Interviewer: An exposed tryptophan marks this site on the WH1 domain of human Homer protein homolog 1, and our binder is an antibody Fv.

The target sequence is: MGEQPIFSTRAHVFQIDPNTKKNWVPTSKHAVTVSYFYDSTRNVYRIISLDGSKAIINSTITPNMTFTKTSQKFGQWADSRANTVYGLGFSSEHHLSKFAEKFQEFKEAA

The starting design is: VH: QVQLVQSGAEVKKPGASVKVSCKASGYNIRVSPVNWMRQAPGQGLEWMGWIFPYINEITYADKFQGRVTFTLDTSISTAYMELSRLRSDDTAVYYCARLDLLYVVLDYWGQGTLVTVSS VL: DVVMTQSPLSLPVTLGQPASISCRSSQSLLASNGPNRLHWYLQKPGQSPQLLIYLASNRYSGVPDRFSGSGSGTDFTLKISRVEAEDVGVYYCMQGGQKPHTFGQGTKLEIK

This is the structural model for those sequences.
Amino acid sequence: MGEQPIFSTRAHVFQIDPNTKKNWVPTSKHAVTVSYFYDSTRNVYRIISLDGSKAIINSTITPNMTFTKTSQKFGQWADSRANTVYGLGFSSEHHLSKFAEKFQEFKEAA
Amino acid sequence: QVQLVQSGAEVKKPGASVKVSCKASGYNIRVSPVNWMRQAPGQGLEWMGWIFPYINEITYADKFQGRVTFTLDTSISTAYMELSRLRSDDTAVYYCARLDLLYVVLDYWGQGTLVTVSS
Amino acid sequence: DVVMTQSPLSLPVTLGQPASISCRSSQSLLASNGPNRLHWYLQKPGQSPQLLIYLASNRYSGVPDRFSGSGSGTDFTLKISRVEAEDVGVYYCMQGGQKPHTFGQGTKLEIK
Repeated sequence: MGEQPIFSTRAHVFQIDPNTKKNWVPTSKHAVTVSYFYDSTRNVYRIISLDGSKAIINSTITPNMTFTKTSQKFGQWADSRANTVYGLGFSSEHHLSKFAEKFQEFKEAA
Repeated sequence: QVQLVQSGAEVKKPGASVKVSCKASGYNIRVSPVNWMRQAPGQGLEWMGWIFPYINEITYADKFQGRVTFTLDTSISTAYMELSRLRSDDTAVYYCARLDLLYVVLDYWGQGTLVTVSS
Repeated sequence: DVVMTQSPLSLPVTLGQPASISCRSSQSLLASNGPNRLHWYLQKPGQSPQLLIYLASNRYSGVPDRFSGSGSGTDFTLKISRVEAEDVGVYYCMQGGQKPHTFGQGTKLEIK
């Protein structure tokens, strides 16, 4: 995992309920920091978010991933290693679009 | 079981307002957008907009902007649609529906609320 | 606004025969945000709409396999391989790719 974040934003974090595969479950009560890191040990990009000491996102970006915007403020991506779909709710369309732009940038670098 | 139950039929005069309720059960109403549609007699479906409460995202279709308001009372898991300055061509069945954000699709619908606007 | 155009608007059909409904969008649904966000609903007489097909071709849970959806971009088709009496109602396509979300005019399927 890289030493410092490359890009950071604030968002509400969600995961798909593993039992229903339909319902979103908030994994944070408040907006939290969500950051991109470069892991120099493994030469991969990661998305990391902590709620207190708990990692609520630890996702390695792979070339087969896609970040999909499903509303003006909400976007999502599937992580097959984590066997989940992560969702992020942003405060504005601009913040969502910026996060999506960075996702594509780092996916292409991977 | 996901269920959306709407308030009963309303009769209104032109110029009045109507407030339709939509009570959700079987899921957390805050984490899936509630959509509002209407269907005039003998006509097709028309999307009015949505509210995504958890992230405070509200969109009104341009046709209704300025006349419609979506609100939520999370304590009773109930969404509301209020349409003001009613006209006779607002006579319709009004529906709420849950949006599944994963696919951007309306997977559960309320039973509909007939609003009749007549002088 | 994306205009959704269905044809035919009226579809009388003999029990047990196939039926096909066309839906065309004024803009491609393919190029934005991944899959074609084109959905099909059935409104049975006196009922609210119910989901049949999502993302152009996926049957919703509990929908019989005689229903199928196909198409991409601007042209989409719903097919019923063998029409049954319970299939009577109005079929709508809907696009979920851009706001406002818009519906086709509806296709009324009747048994003749």

Designer: That tryptophan is Trp24. Each chain is numbered sequentially; binder residues carry VH or VL, and all others are the target's. Every structure and binding outcome here is computed, not measured.

Interviewer: VH Tyr54 touches His12, Phe14, Pro26 and Ser28; VH Ile55 touches Phe14, Lys73, Phe74 and Gly89; VH Arg98 hydrogen-bonds to Asn23. Does combining VH Y54D, I55N and R98L damage binding?

Designer: It does; predicted binding suffers greatly, so the start remains our reference, the best design so far. No reliable pose emerges, but polar replacements probably suit this aromatic patch poorly.

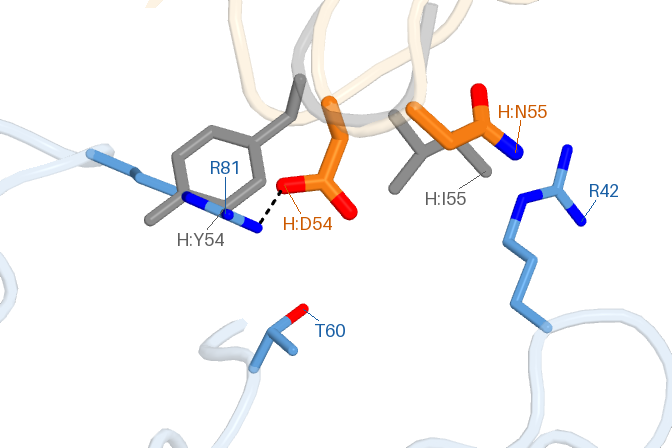
VH Y54D and I55N near Arg42, Thr60 and Arg81, with the old binder overlaid on the new pose, old side chains gray, new ones orange and target residues blue. Each close-up shows one of several predicted models, with close polar atoms joined by dashes; the description keeps to bonds found in a majority of the models.

Interviewer: VH Pro53 has no lasting contact, while VH Leu101 rests against Trp24, Thr70 and Phe74. What's the likely effect of VH P53Q with L101M?

Designer: A slight predicted gain, making this the reference. The glutamine stays free and the methionine keeps leucine's partners, so contacts don't explain it.

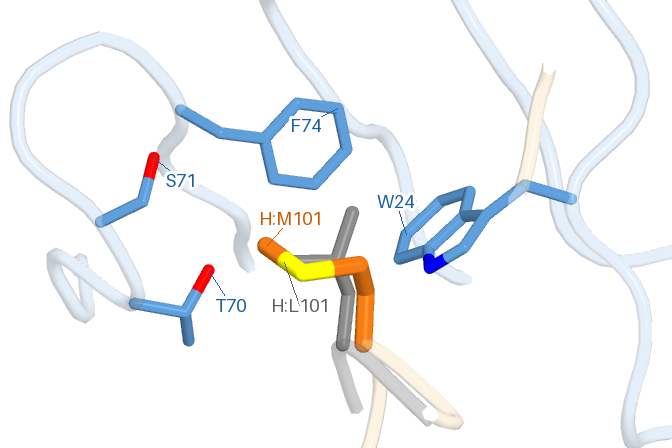
VH L101M beside Trp24, Thr70 and Phe74.

Interviewer: VH Val31 touches Phe14 and Pro26, and VL Tyr60 hydrogen-bonds to Lys22. Consider VH V31I with VL Y60Q. Does that raise, lower or preserve binding?

Designer: It lowers predicted binding, so neither stays. The isoleucine adds Trp24, but the glutamine only grazes Lys22; the lost bond may outweigh the extra packing.

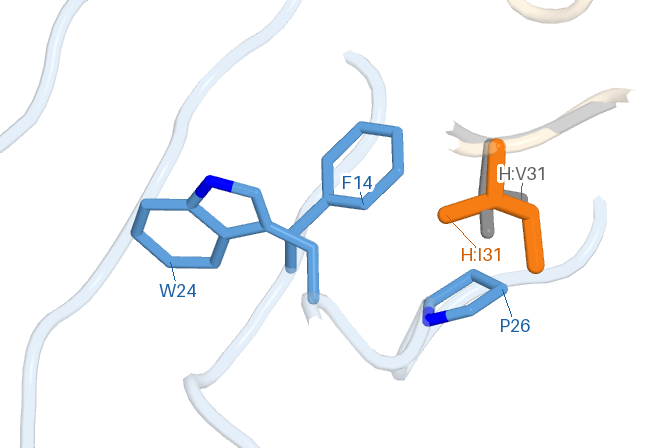
VH V31I beside Phe14, Trp24 and Pro26.

Interviewer: VL Asn33 touches Thr66, and VH Val31 and Met101 sit as described. Does VL N33D with VH V31T and M101L impair binding?

Designer: No, modelled binding improves, and this becomes the reference. Both VH positions keep their packing, the threonine adds a hydrogen bond to Trp24's backbone, and VL Asp33's backbone bonds to Thr68. Those bonds may help, though no mutation is isolated.

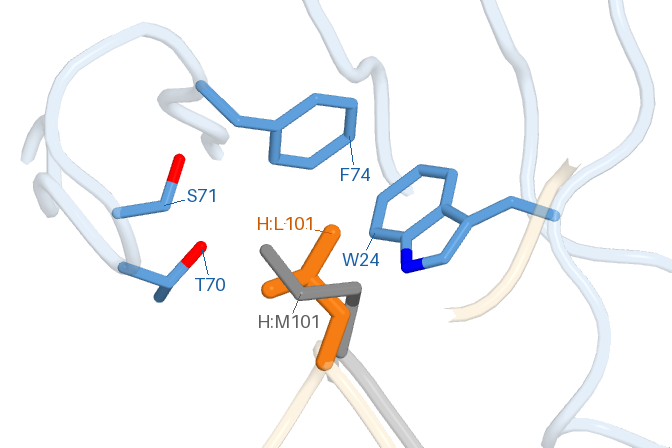
VH M101L beside Trp24, Thr70 and Phe74.

Interviewer: VH Arg98 bonds to Asn23 but lies near the similarly charged Lys22. Does VH R98N, with VL D33Y at the Thr68 contact, give better affinity than the reference?

Designer: No, far poorer predicted affinity, and both are dropped. The asparagine loses contact, the tyrosine barely reaches Thr66 and Lys107, and VH Thr31 and Leu101 let go of Trp24. Perhaps the arginine helps position the loops.

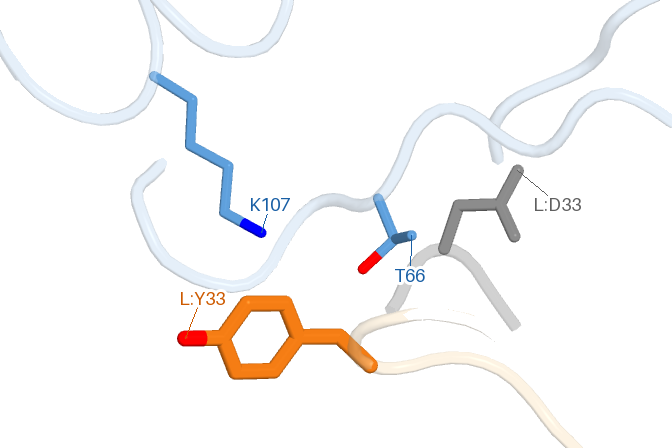
VL D33Y near Thr66 and Lys107, with the old binder overlaid on the new pose.

Interviewer: VH Asn56's backbone bonds to Lys73, and VH Leu101 meets Trp24, Thr70 and Phe74. Does VH N56Y with L101S damage binding?

Designer: It does, severely in the prediction, so the reference stands. The tyrosine keeps the backbone bond, but the serine leaves Thr70 and Phe74 and hydrogen-bonds to Lys22 and Trp24. VH Leu102 loses its bond to Gln76. Polar bonds apparently cannot replace the hydrophobic packing.

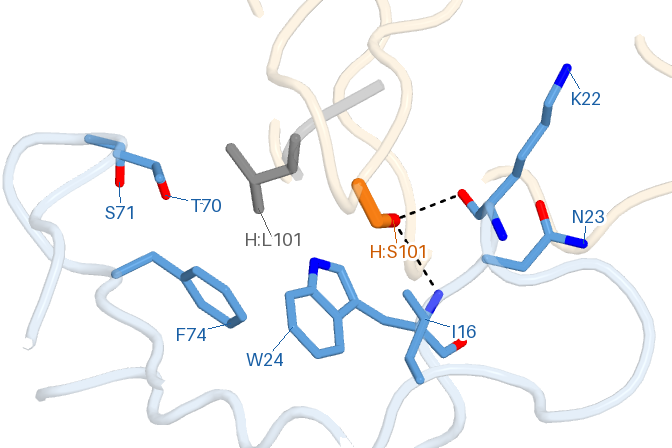
VH L101S among Lys22, Asn23, Trp24, Thr70 and Phe74.

Interviewer: VH Asp100 forms a salt bridge with Lys22. What's the likely effect of VH D100V, plus N56G and L101I at those same two positions?

Designer: A predicted loss, so nothing carries forward. The valine touches Lys22 without pairing its charge, the glycine scarcely meets Lys73, and the isoleucine misses Thr70. Any of these could contribute.

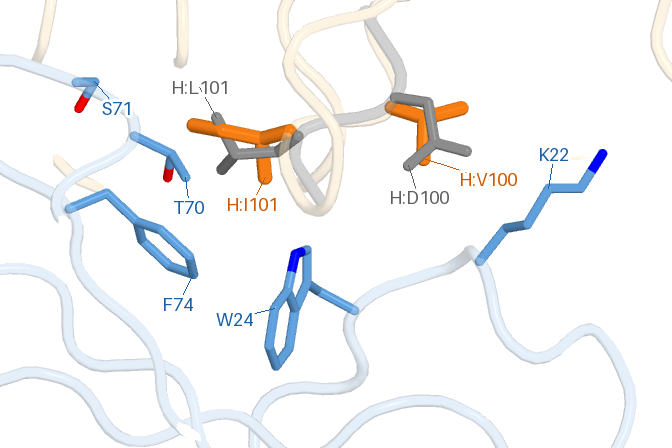
VH L101I and D100V near Lys22, Trp24, Thr70 and Phe74.

Interviewer: In the reference, VH Asp100 pairs with Lys22, VL Tyr60 only brushes it, and VL Ser32 has no stable partner. Consider VH D100V with VL S32N and Y60E. Does binding rise, fall or hold?

Designer: Predicted binding rises, giving a new reference. VL Glu60 takes up the salt bridge, VH Val100 lies against Lys22, and VL Asn32 stays free. Lysine has a greasy stem and a charged tip, and this arrangement plausibly serves both.

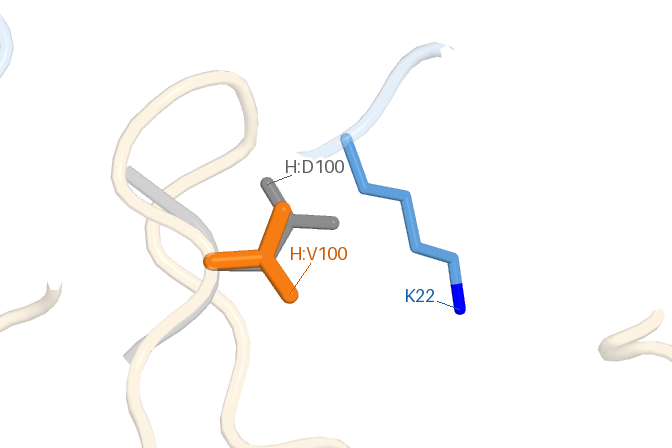
VH D100V beside Lys22.

Interviewer: VH Thr31 bonds to Trp24 and touches Pro26; VL Asp33 bonds to Thr68 and touches Thr66. Does reverting them, VH T31V and VL D33N, impair binding?

Designer: No, computed binding is left about intact, and the reference stays. Both hydrogen bonds vanish while the packing remains, suggesting those bonds matter little in this background.

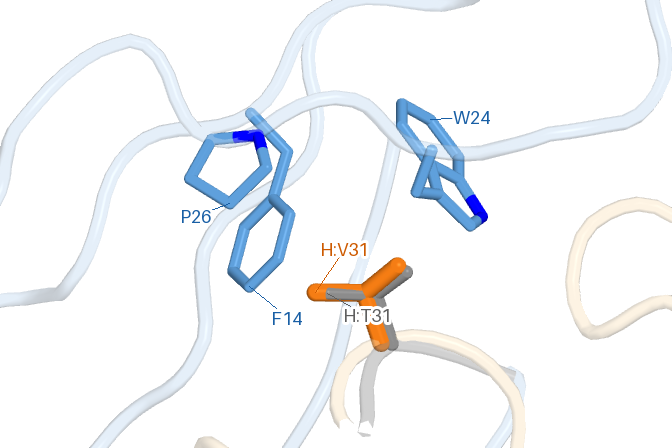
VH T31V near Phe14, Trp24 and Pro26.

Interviewer: VL Arg37 skims Thr68, Lys69 and Thr70. Does VL R37Q, with D33I beside Thr66 and Thr68, give better affinity?

Designer: No, about equal predicted affinity, so neither is kept. The glutamine remains marginal, and the isoleucine retains both contacts. Its hydrogen bond uses the backbone, which may explain the tolerance.

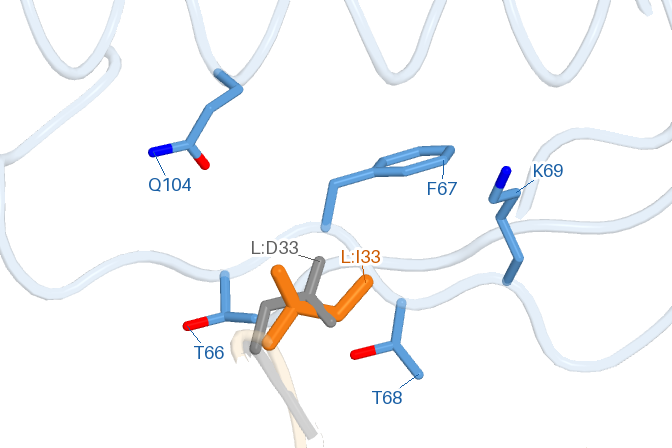
VL D33I near Thr66, Phe67 and Thr68.

Interviewer: VH Trp50 leans on Ser71, VH Ile55 on Phe14, Lys73, Phe74 and Gly89, and VH Leu101 on Trp24, Thr70 and Phe74. Does combining VH W50N, I55Q and L101V damage binding?

Designer: It does; modelled binding suffers badly, and all are discarded. The asparagine loses Ser71 and the valine loses Thr70. The glutamine bonds to the backbones of Lys73 and Phe90 but abandons Phe14 and Phe74. Reduced nonpolar packing is the likely cost.

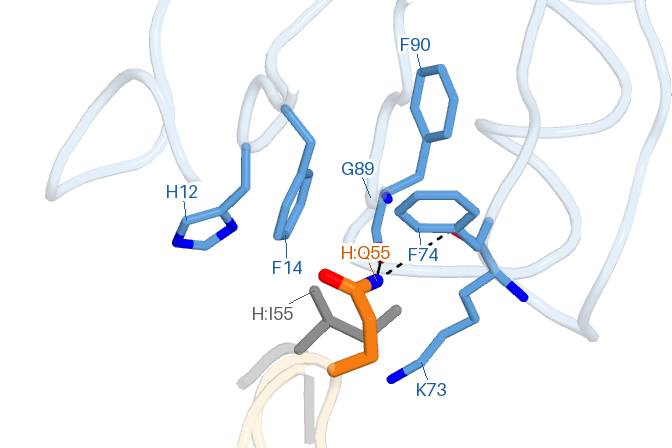
VH I55Q among Phe14, Lys73, Phe74, Gly89 and Phe90.

Interviewer: VH Gln53 has no regular partner, VH Asn56 bonds to Lys73, and VH Leu101 sits as before. What's the likely effect of VH Q53H, N56G and L101I?

Designer: A slight predicted loss, leaving the reference unchanged. The histidine stays free, the glycine keeps the bond, and the isoleucine keeps leucine's partners, adding a backbone bond to Thr70. The contacts offer no clear explanation.

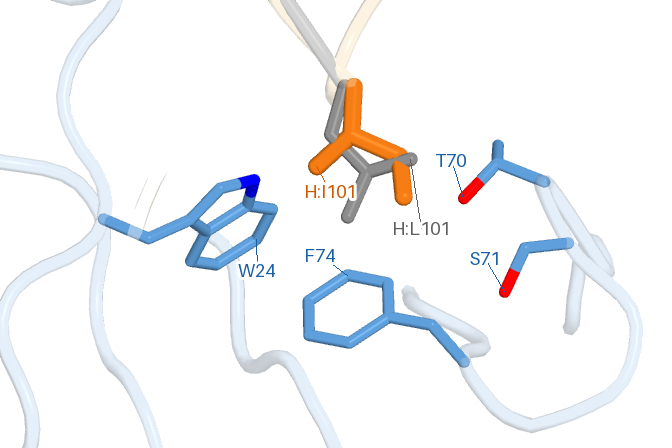
VH L101I beside Trp24, Thr70 and Phe74.

Interviewer: VH Thr31 meets Trp24 and Pro26, and VH Val104 touches Thr70. Consider VH T31L with V104S. Is binding raised, lowered or preserved?

Designer: Roughly preserved in the prediction, so the reference holds. The leucine keeps only Pro26, the serine hardly reaches Thr70, and VH Ile55 loses some packing. New bonds from VL Asn32 and Asp33 around Thr68 may compensate.

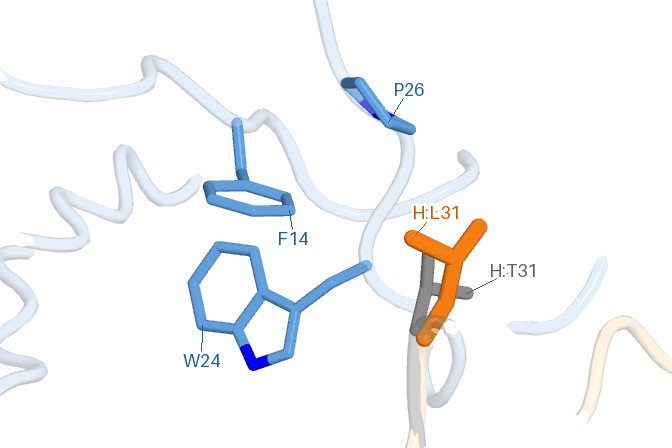
VH T31L near Phe14, Trp24 and Pro26.

Interviewer: VH Glu57 hydrogen-bonds to Ser71 and the backbones of Gln72 and Lys73, while VH Ile55 and Leu101 share Phe74. Does the trial of VH I55L, E57Y and L101K give better affinity?

Designer: No, far poorer predicted affinity, with no dependable pose, so it is set aside. Tyrosine probably disrupts the glutamate's bonds, and lysine would bring charge into a nonpolar contact, but their effects can't be separated.

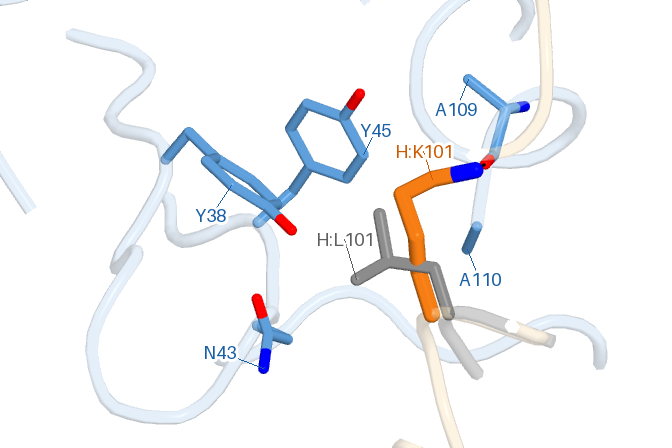
VH L101K near Tyr38, Asn43 and Tyr45, with the old binder overlaid on the new pose.

Interviewer: Which variant ranks highest overall?

Designer: The one carrying VH V31T, P53Q and D100V with VL S32N, N33D and Y60E. It is predicted to bind far better than the start, with a confidently modelled interface.

Its sequence is: VH: QVQLVQSGAEVKKPGASVKVSCKASGYNIRTSPVNWMRQAPGQGLEWMGWIFQYINEITYADKFQGRVTFTLDTSISTAYMELSRLRSDDTAVYYCARLVLLYVVLDYWGQGTLVTVSS VL: DVVMTQSPLSLPVTLGQPASISCRSSQSLLANDGPNRLHWYLQKPGQSPQLLIYLASNRESGVPDRFSGSGSGTDFTLKISRVEAEDVGVYYCMQGGQKPHTFGQGTKLEIK

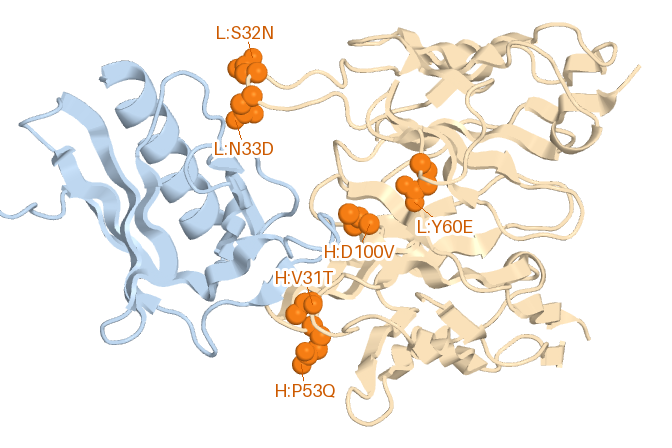
The whole final complex, with the target pale blue, the binder pale orange and side chains that differ from the start as orange spheres.

Interviewer: What does this target want from a binder?

Designer: The predictions favor hydrophobic cover for its aromatic residues: VH Tyr54 and Ile55 over Phe14, VH Phe52 against Phe74, and leucine or methionine at VH 101 spanning Trp24, Thr70 and Phe74. Around that core, they favor keeping VH Trp50 and Glu57 at the Ser71 loop and VH Arg98 at Asn23. Lys22 is best served by the acids VL Glu60 and VH Asp107, with VH Val100 alongside.

VH 31 and VL 33 appear more forgiving. Avoid polar or charged replacements at VH 55 and 101, even when they add hydrogen bonds. Since mutations always come in groups here, each preference remains an inference.